Student: What chemical problem does this site on the bacterial DUF4258 domain-containing protein pose?

Tutor: It mixes exposed hydrophobic side chains with charged residues, strands and loops. A nanobody has to cover the greasy parts without stranding polar groups. The structures and outcomes here all come from prediction, not laboratory measurement.

Student: The target sequence is: MHNGNTQGNGNEPHQPEPITEYRLTLHAARQMAERRIREGDVTQVLAQPEQIELVLPTRWVYQSRFALGEPPKTYLIRVFVDIDEKPPAVVTVIRTSNIKKYWRDV

The starting nanobody, numbered sequentially rather than by an antibody scheme, is: QVQLVESGGGLVQAGGSLRLSCAASGFTVSTYMIRWYRQAPGKEREWVAAILKGDGKTYYADSVKGRFTISRDNAKNTVYLQMNSLKPEDTAVYYCNVVIQGRNSPAGQYWGQGTQVTVSA

In silico complex, binder last:
Amino acid sequence: MHNGNTQGNGNEPHQPEPITEYRLTLHAARQMAERRIREGDVTQVLAQPEQIELVLPTRWVYQSRFALGEPPKTYLIRVFVDIDEKPPAVVTVIRTSNIKKYWRDV
Amino acid sequence: QVQLVESGGGLVQAGGSLRLSCAASGFTVSTYMIRWYRQAPGKEREWVAAILKGDGKTYYADSVKGRFTISRDNAKNTVYLQMNSLKPEDTAVYYCNVVIQGRNSPAGQYWGQGTQVTVSA
Repeated sequence: MHNGNTQGNGNEPHQPEPITEYRLTLHAARQMAERRIREGDVTQVLAQPEQIELVLPTRWVYQSRFALGEPPKTYLIRVFVDIDEKPPAVVTVIRTSNIKKYWRDV
Repeated sequence: QVQLVESGGGLVQAGGSLRLSCAASGFTVSTYMIRWYRQAPGKEREWVAAILKGDGKTYYADSVKGRFTISRDNAKNTVYLQMNSLKPEDTAVYYCNVVIQGRNSPAGQYWGQGTQVTVSA
């Protein structure tokens, strides 16, 4: 009953479901190590995303802003996930200071 | 009010065809990706086809490529799924879906009520 819950109709929005169980692909794990991105941040983004975008039919980007450093500087962590995999598969993780490029005002 | 209403399902013999419709209201179908999913009894919902916003590039699950065609009629604000060469394994409830981005909050995901497709051997 995951995201497959049939409670929906066109009149009632469903919040995107948090992702609390997932796997990292080898590619994603390598990128995180190279870019020094903590898995704890990925876990937080997937469980409590600020924004979610559907970018391909079954691939989503979960993203959130993080303040790091002293003085704090804001970064965006973008987690690309194939949600129809069992468990959902994180395929790429990007950290960027270029918030303006990816942040949506809606 | 965002709403999606599927129709066109029914009982068909293997090898037959059906055309499903997803009539949308409360948003413009060409401005978002529209997806078809299906759910067979006792199975999880699975993605079938999608049509992207704008120029309408289409995508299909491997199990339906060459048999199913998704299309869009912007004047009627409706998306279609033409299903040809139907097989018993295509039996399922078919749903259309849209994701509408929320402002500084999780995106709003909307589903229709679904339409039953039954393919007899």

What does the first step, V99->I/N104->G, do?

Tutor: In the binder's CDR3, V99 rests against target L54 and W60, while N104 grazes target V106. The pair is strongly disfavored by the calculation, with no reliable binding pose, so the start remains the parent sequence. Added bulk or a floppier loop could be responsible, but the swaps aren't separated.

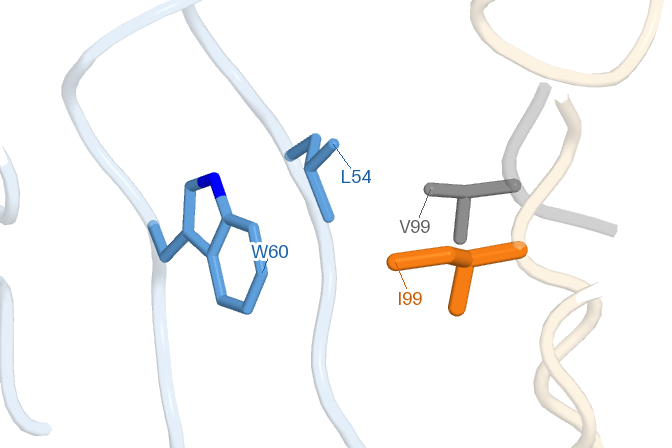
V99->I is shown by target L54 and W60, with the old side chain gray, the new one orange and target residues blue. Each close-up shows one of several predicted models, with close polar atoms joined by dashes; only those that persist from model to model count as bonds in the text.

Student: What about L52->M/Q101->N/G102->Y/G108->Q?

Tutor: L52, in CDR2, has no steady partner. In CDR3, Q101 hydrogen-bonds to target I52's backbone and touches target R104, while the glycines skim target V106 and H14. This set is computed to be favorable and becomes the parent sequence. Q108 now lies against target P13, and M52 brushes target V55. N101 keeps R104 but loses the hydrogen bond, and Y102 only skims V106. Replacing glycines may steady the loop, though no single swap earns the credit.

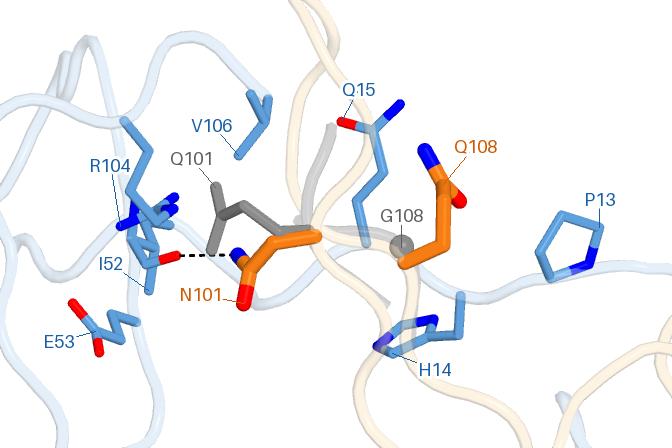
Q101->N and G108->Q are shown with target P13, H14, I52 and R104.

Student: And A50->I/Y59->F?

Tutor: Both CDR2 residues sit against target P57. The variant is much less likely to bind, by the model, and is dropped. No dependable pose emerges; isoleucine may crowd the proline, or the tyrosine hydroxyl may matter.

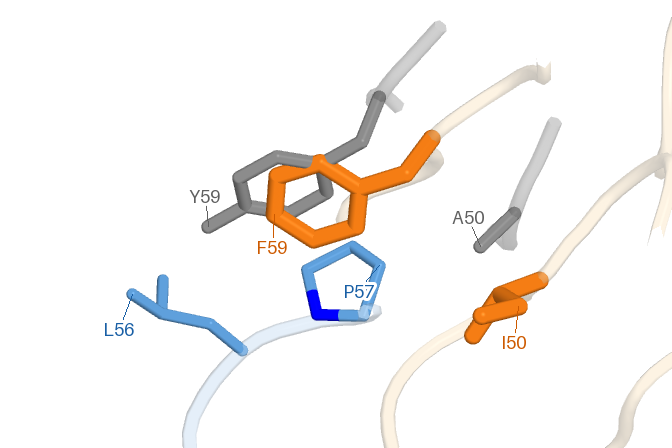
A50->I and Y59->F appear beside target L56 and P57.

Student: How does M52->A/N101->Q/A107->P/Q108->G fare?

Tutor: M52 brushes target V55, N101 touches target R104, A107 grazes target Q15, P16 and I52, and Q108 meets target P13. The calculation is about indifferent, so the parent sequence stays. Q101 keeps R104, and P107 settles on I52, perhaps offsetting the looser contacts of A52 and G108.

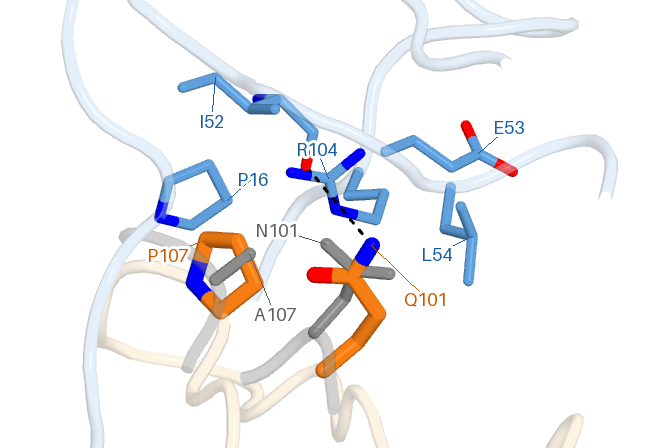
N101->Q and A107->P are drawn with target P16, I52 and R104.

Student: What comes of V99->P/N101->S/Y102->L/R103->K?

Tutor: In CDR3, V99 contacts target L54 and W60, N101 meets target R104, and R103 touches target V106, which Y102 skims. The combination is computed to be very unfavorable and is discarded. It has no convincing pose, possibly because proline removes a backbone NH and constrains the loop's base, though any swap could contribute.

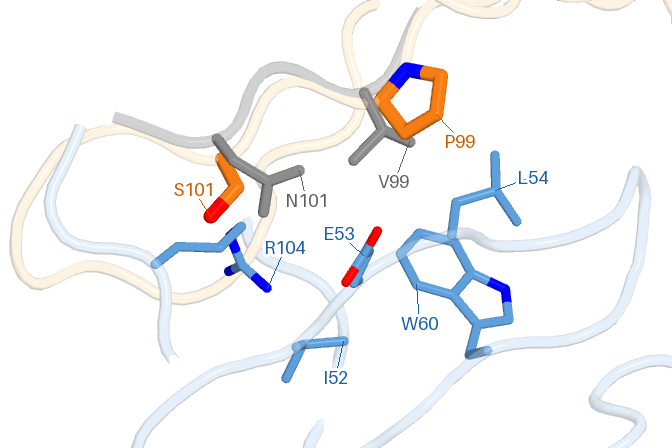
V99->P and N101->S are overlaid on the parent's pose near target L54, W60 and R104.

Student: What does M33->A do?

Tutor: M33, in CDR1, spans target L54, L56 and P57. The swap is computed to be roughly neutral and isn't kept. Alanine reaches only L54, and the pose shifts. Binder R35 leaves target P57 for W60, and binder K53 pairs with target E53, while binder E44 loses its salt bridge to target K86. The new contacts may make up for the lost ones.

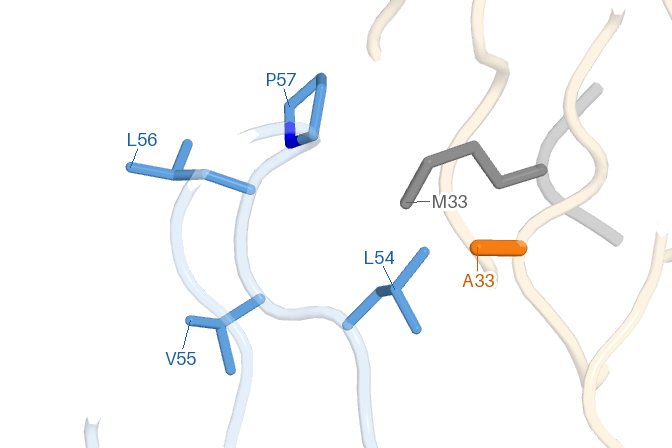
M33->A is shown against target L54, L56 and P57.

Student: And V99->P/Y110->F?

Tutor: V99 sits on target L54 and W60, and Y110, also in CDR3, on target P13. The calculation heavily disfavors the pair, which is set aside without a settled pose. Proline at 99 is shared with another such variant, making it the likelier cause, though it is never tested alone.

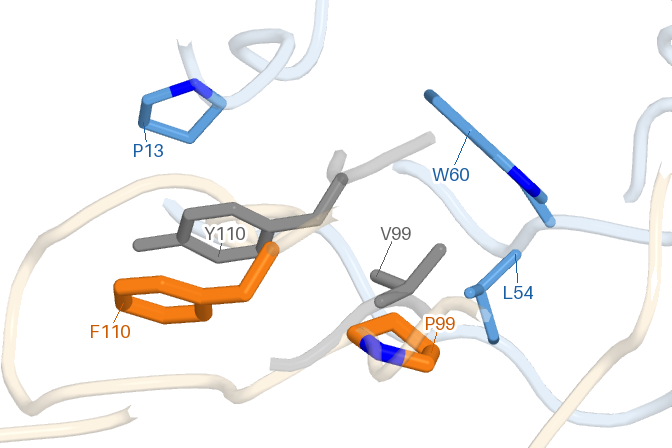
V99->P and Y110->F appear with target P13, L54 and W60.

Student: What happens with T31->K/V99->I?

Tutor: T31, in CDR1, has no steady partner, and V99 still covers target L54 and W60. This variant is more likely to bind, by the model, and becomes the parent sequence. K31 finds no steady partner either, while I99 keeps both. The pose shifts, with binder R35 moving from target P57 to W60 and the E44 salt bridge opening. Binder K53 pairs with target E53, although close to the like-charged target R104. Isoleucine may fill the hydrophobic patch better, but its opposite result in the first step suggests that the surrounding sequence matters.

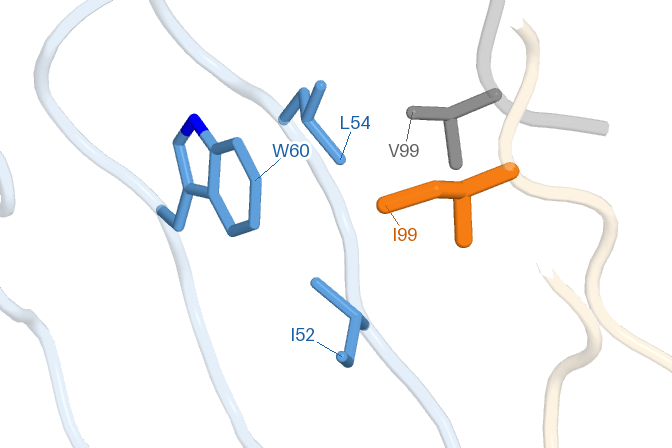
V99->I is drawn among target I52, L54 and W60.

Student: What about R103->D?

Tutor: Binder R103 now forms a salt bridge with target D105 and a backbone hydrogen bond to target W103. The swap is computed to be unfavorable and isn't retained. Aspartate hydrogen-bonds with target R65 and W103 but sits near D105, so attraction probably turns into repulsion.

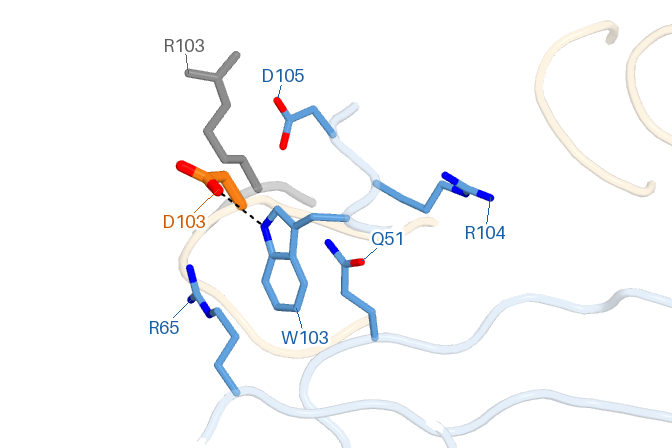
R103->D is shown with target R65, W103 and D105.

Student: And R35->Y/Y102->Q?

Tutor: R35, in CDR1, lies against target L54 and W60, and Y102 makes a backbone hydrogen bond to target Q51. Predicted binding becomes far less likely, so the parent sequence stands. There is no trustworthy pose. A rigid ring may not fit where arginine's flexible chain does, but losing the ring at 102 could also matter.

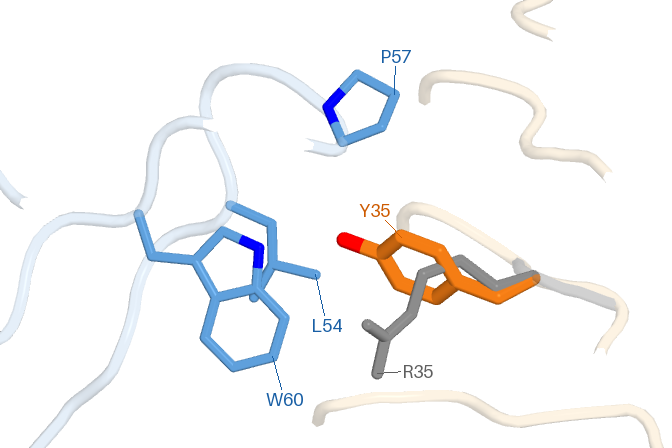
R35->Y is overlaid on the parent's pose beside target L54, P57 and W60.

Student: How does M33->R turn out?

Tutor: M33 still spans target L54, L56 and P57. Arginine is strongly disfavored by the calculation and is dropped. It yields no credible pose, plausibly because a large charged group is costly to bury on this hydrophobic patch.

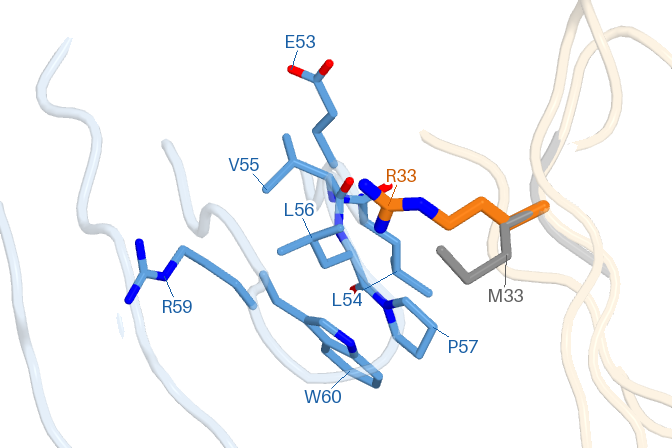
M33->R is laid onto the parent's pose near target L54, L56 and P57.

Student: What of N101->E/R103->N/P106->F/A107->D?

Tutor: N101 touches target Q51 and R104 and hydrogen-bonds to target I52's backbone. R103 pairs with target D105, P106 skims target Q15, P49 and E50, and A107 bonds backbone to backbone with E50. Together the swaps are computed to be highly unfavorable and are discarded. No firm pose remains. Adding acids near target E50 and E53 while removing the salt bridge may explain it.

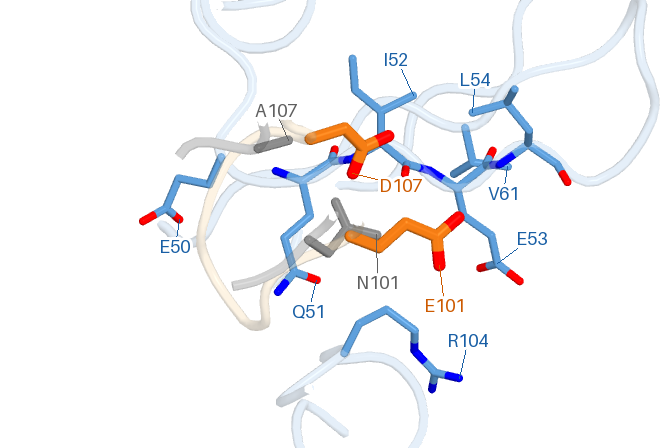
N101->E and A107->D are overlaid on the parent's pose by target E50, I52, E53 and R104.

Student: And Q109->E?

Tutor: Q109, in CDR3, shares a backbone hydrogen bond with target H14. The calculation favors this swap, and it joins the parent sequence. Glutamate keeps that bond and also nestles against target H14 and P16. No salt bridge appears, so closer packing is the likelier reason.

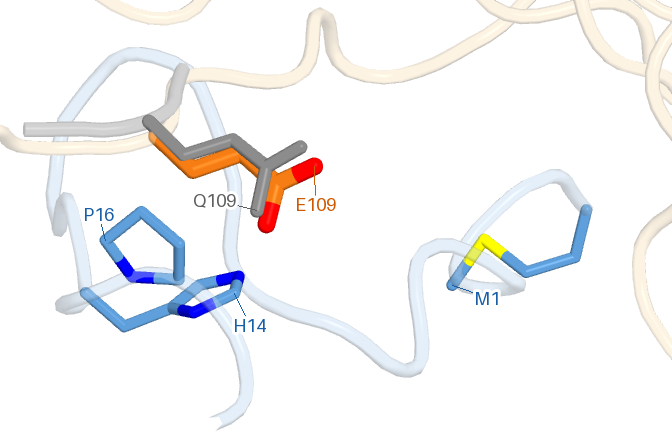
Q109->E appears beside target H14 and P16.

Student: What does A50->M do?

Tutor: A50 now only grazes target P57. With methionine, binding is much less likely by the model, and alanine stays. Again no reliable pose forms. Taken with the isoleucine variant, this suggests little spare room here.

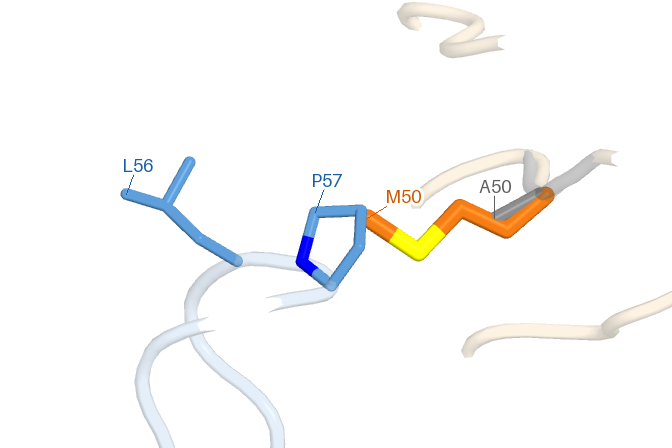
A50->M is laid onto the parent's pose near target L56 and P57.

Student: What about M33->I?

Tutor: Methionine covers target L54, L56 and P57. The swap is computed to be sharply unfavorable and isn't kept. Isoleucine touches target L54 and V55 in a shifted pose. Binder R35 returns from target W60 to P57 and the E44 salt bridge reforms, but binder M52 loses target V55 and I99 loses target P16. Since alanine is tolerated in an earlier parent, branching near the backbone may be the trouble.

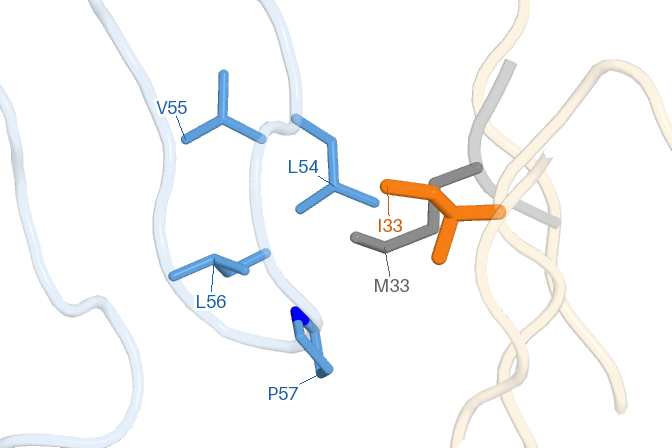
M33->I is shown with target L54, V55, L56 and P57.

Student: And M33->Q/Y59->V/N104->Q/E109->W?

Tutor: M33 and Y59 both contact target L56 and P57, N104 brushes target R65, and E109 holds target H14 and P16. The calculation strongly disfavors the set, leaving the parent sequence unchanged. No convincing pose results. Weaker hydrophobic cover or tryptophan's bulk could be at fault.

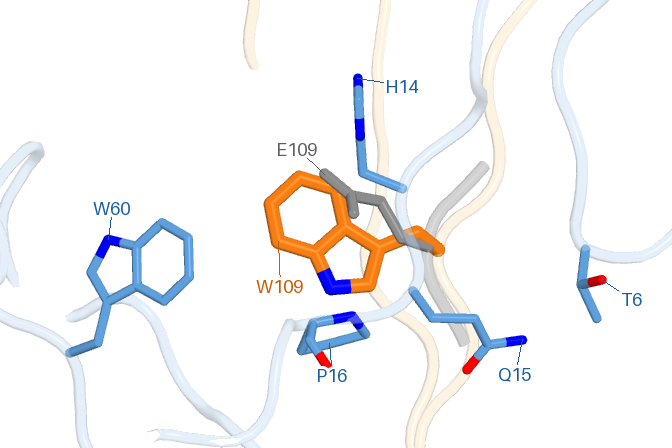
E109->W is drawn with target H14, Q15, P16 and W60.

Student: Which design comes out best overall?

Tutor: The one carrying T31->K/L52->M/V99->I/Q101->N/G102->Y/G108->Q/Q109->E. It is far more likely to bind than the start, by the model, and its predicted interface is confident.

Its sequence is: QVQLVESGGGLVQAGGSLRLSCAASGFTVSKYMIRWYRQAPGKEREWVAAIMKGDGKTYYADSVKGRFTISRDNAKNTVYLQMNSLKPEDTAVYYCNVIINYRNSPAQEYWGQGTQVTVSA

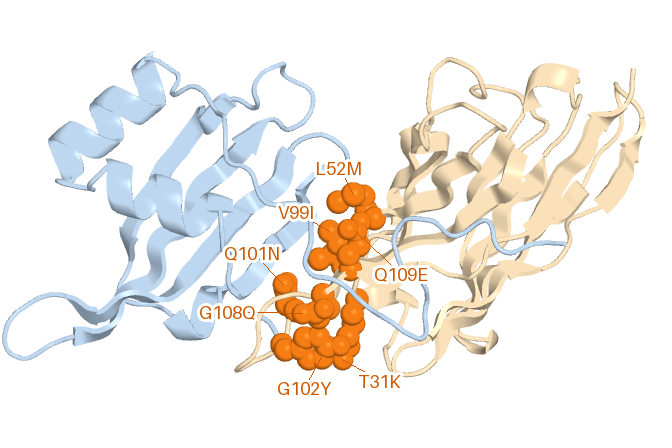
The whole final complex shows the target in pale blue and the binder in pale orange, with side chains that differ from the start as orange spheres.

Student: So what does this target want from a binder?

Tutor: The predictions favor close hydrophobic cover of target L54, L56, P57 and W60. That comes from unbranched methionine at binder 33, small alanine at 50, and R35, W47, Y59 and I99, although the evidence for 35, 59 and 99 comes from combined swaps and 47 is untested. The polar edges favor arginine at binder 103 facing target D105 and glutamate at 109 against target H14 and P16. Binder N101, Y102, A107 and W111 add hydrogen bonds involving the backbone.

The calculations argue against arginine or isoleucine at binder 33, bulk at 50 and aspartate at 103. Less certainly, they also discourage proline at 99 and extra acids near target E50 and E53.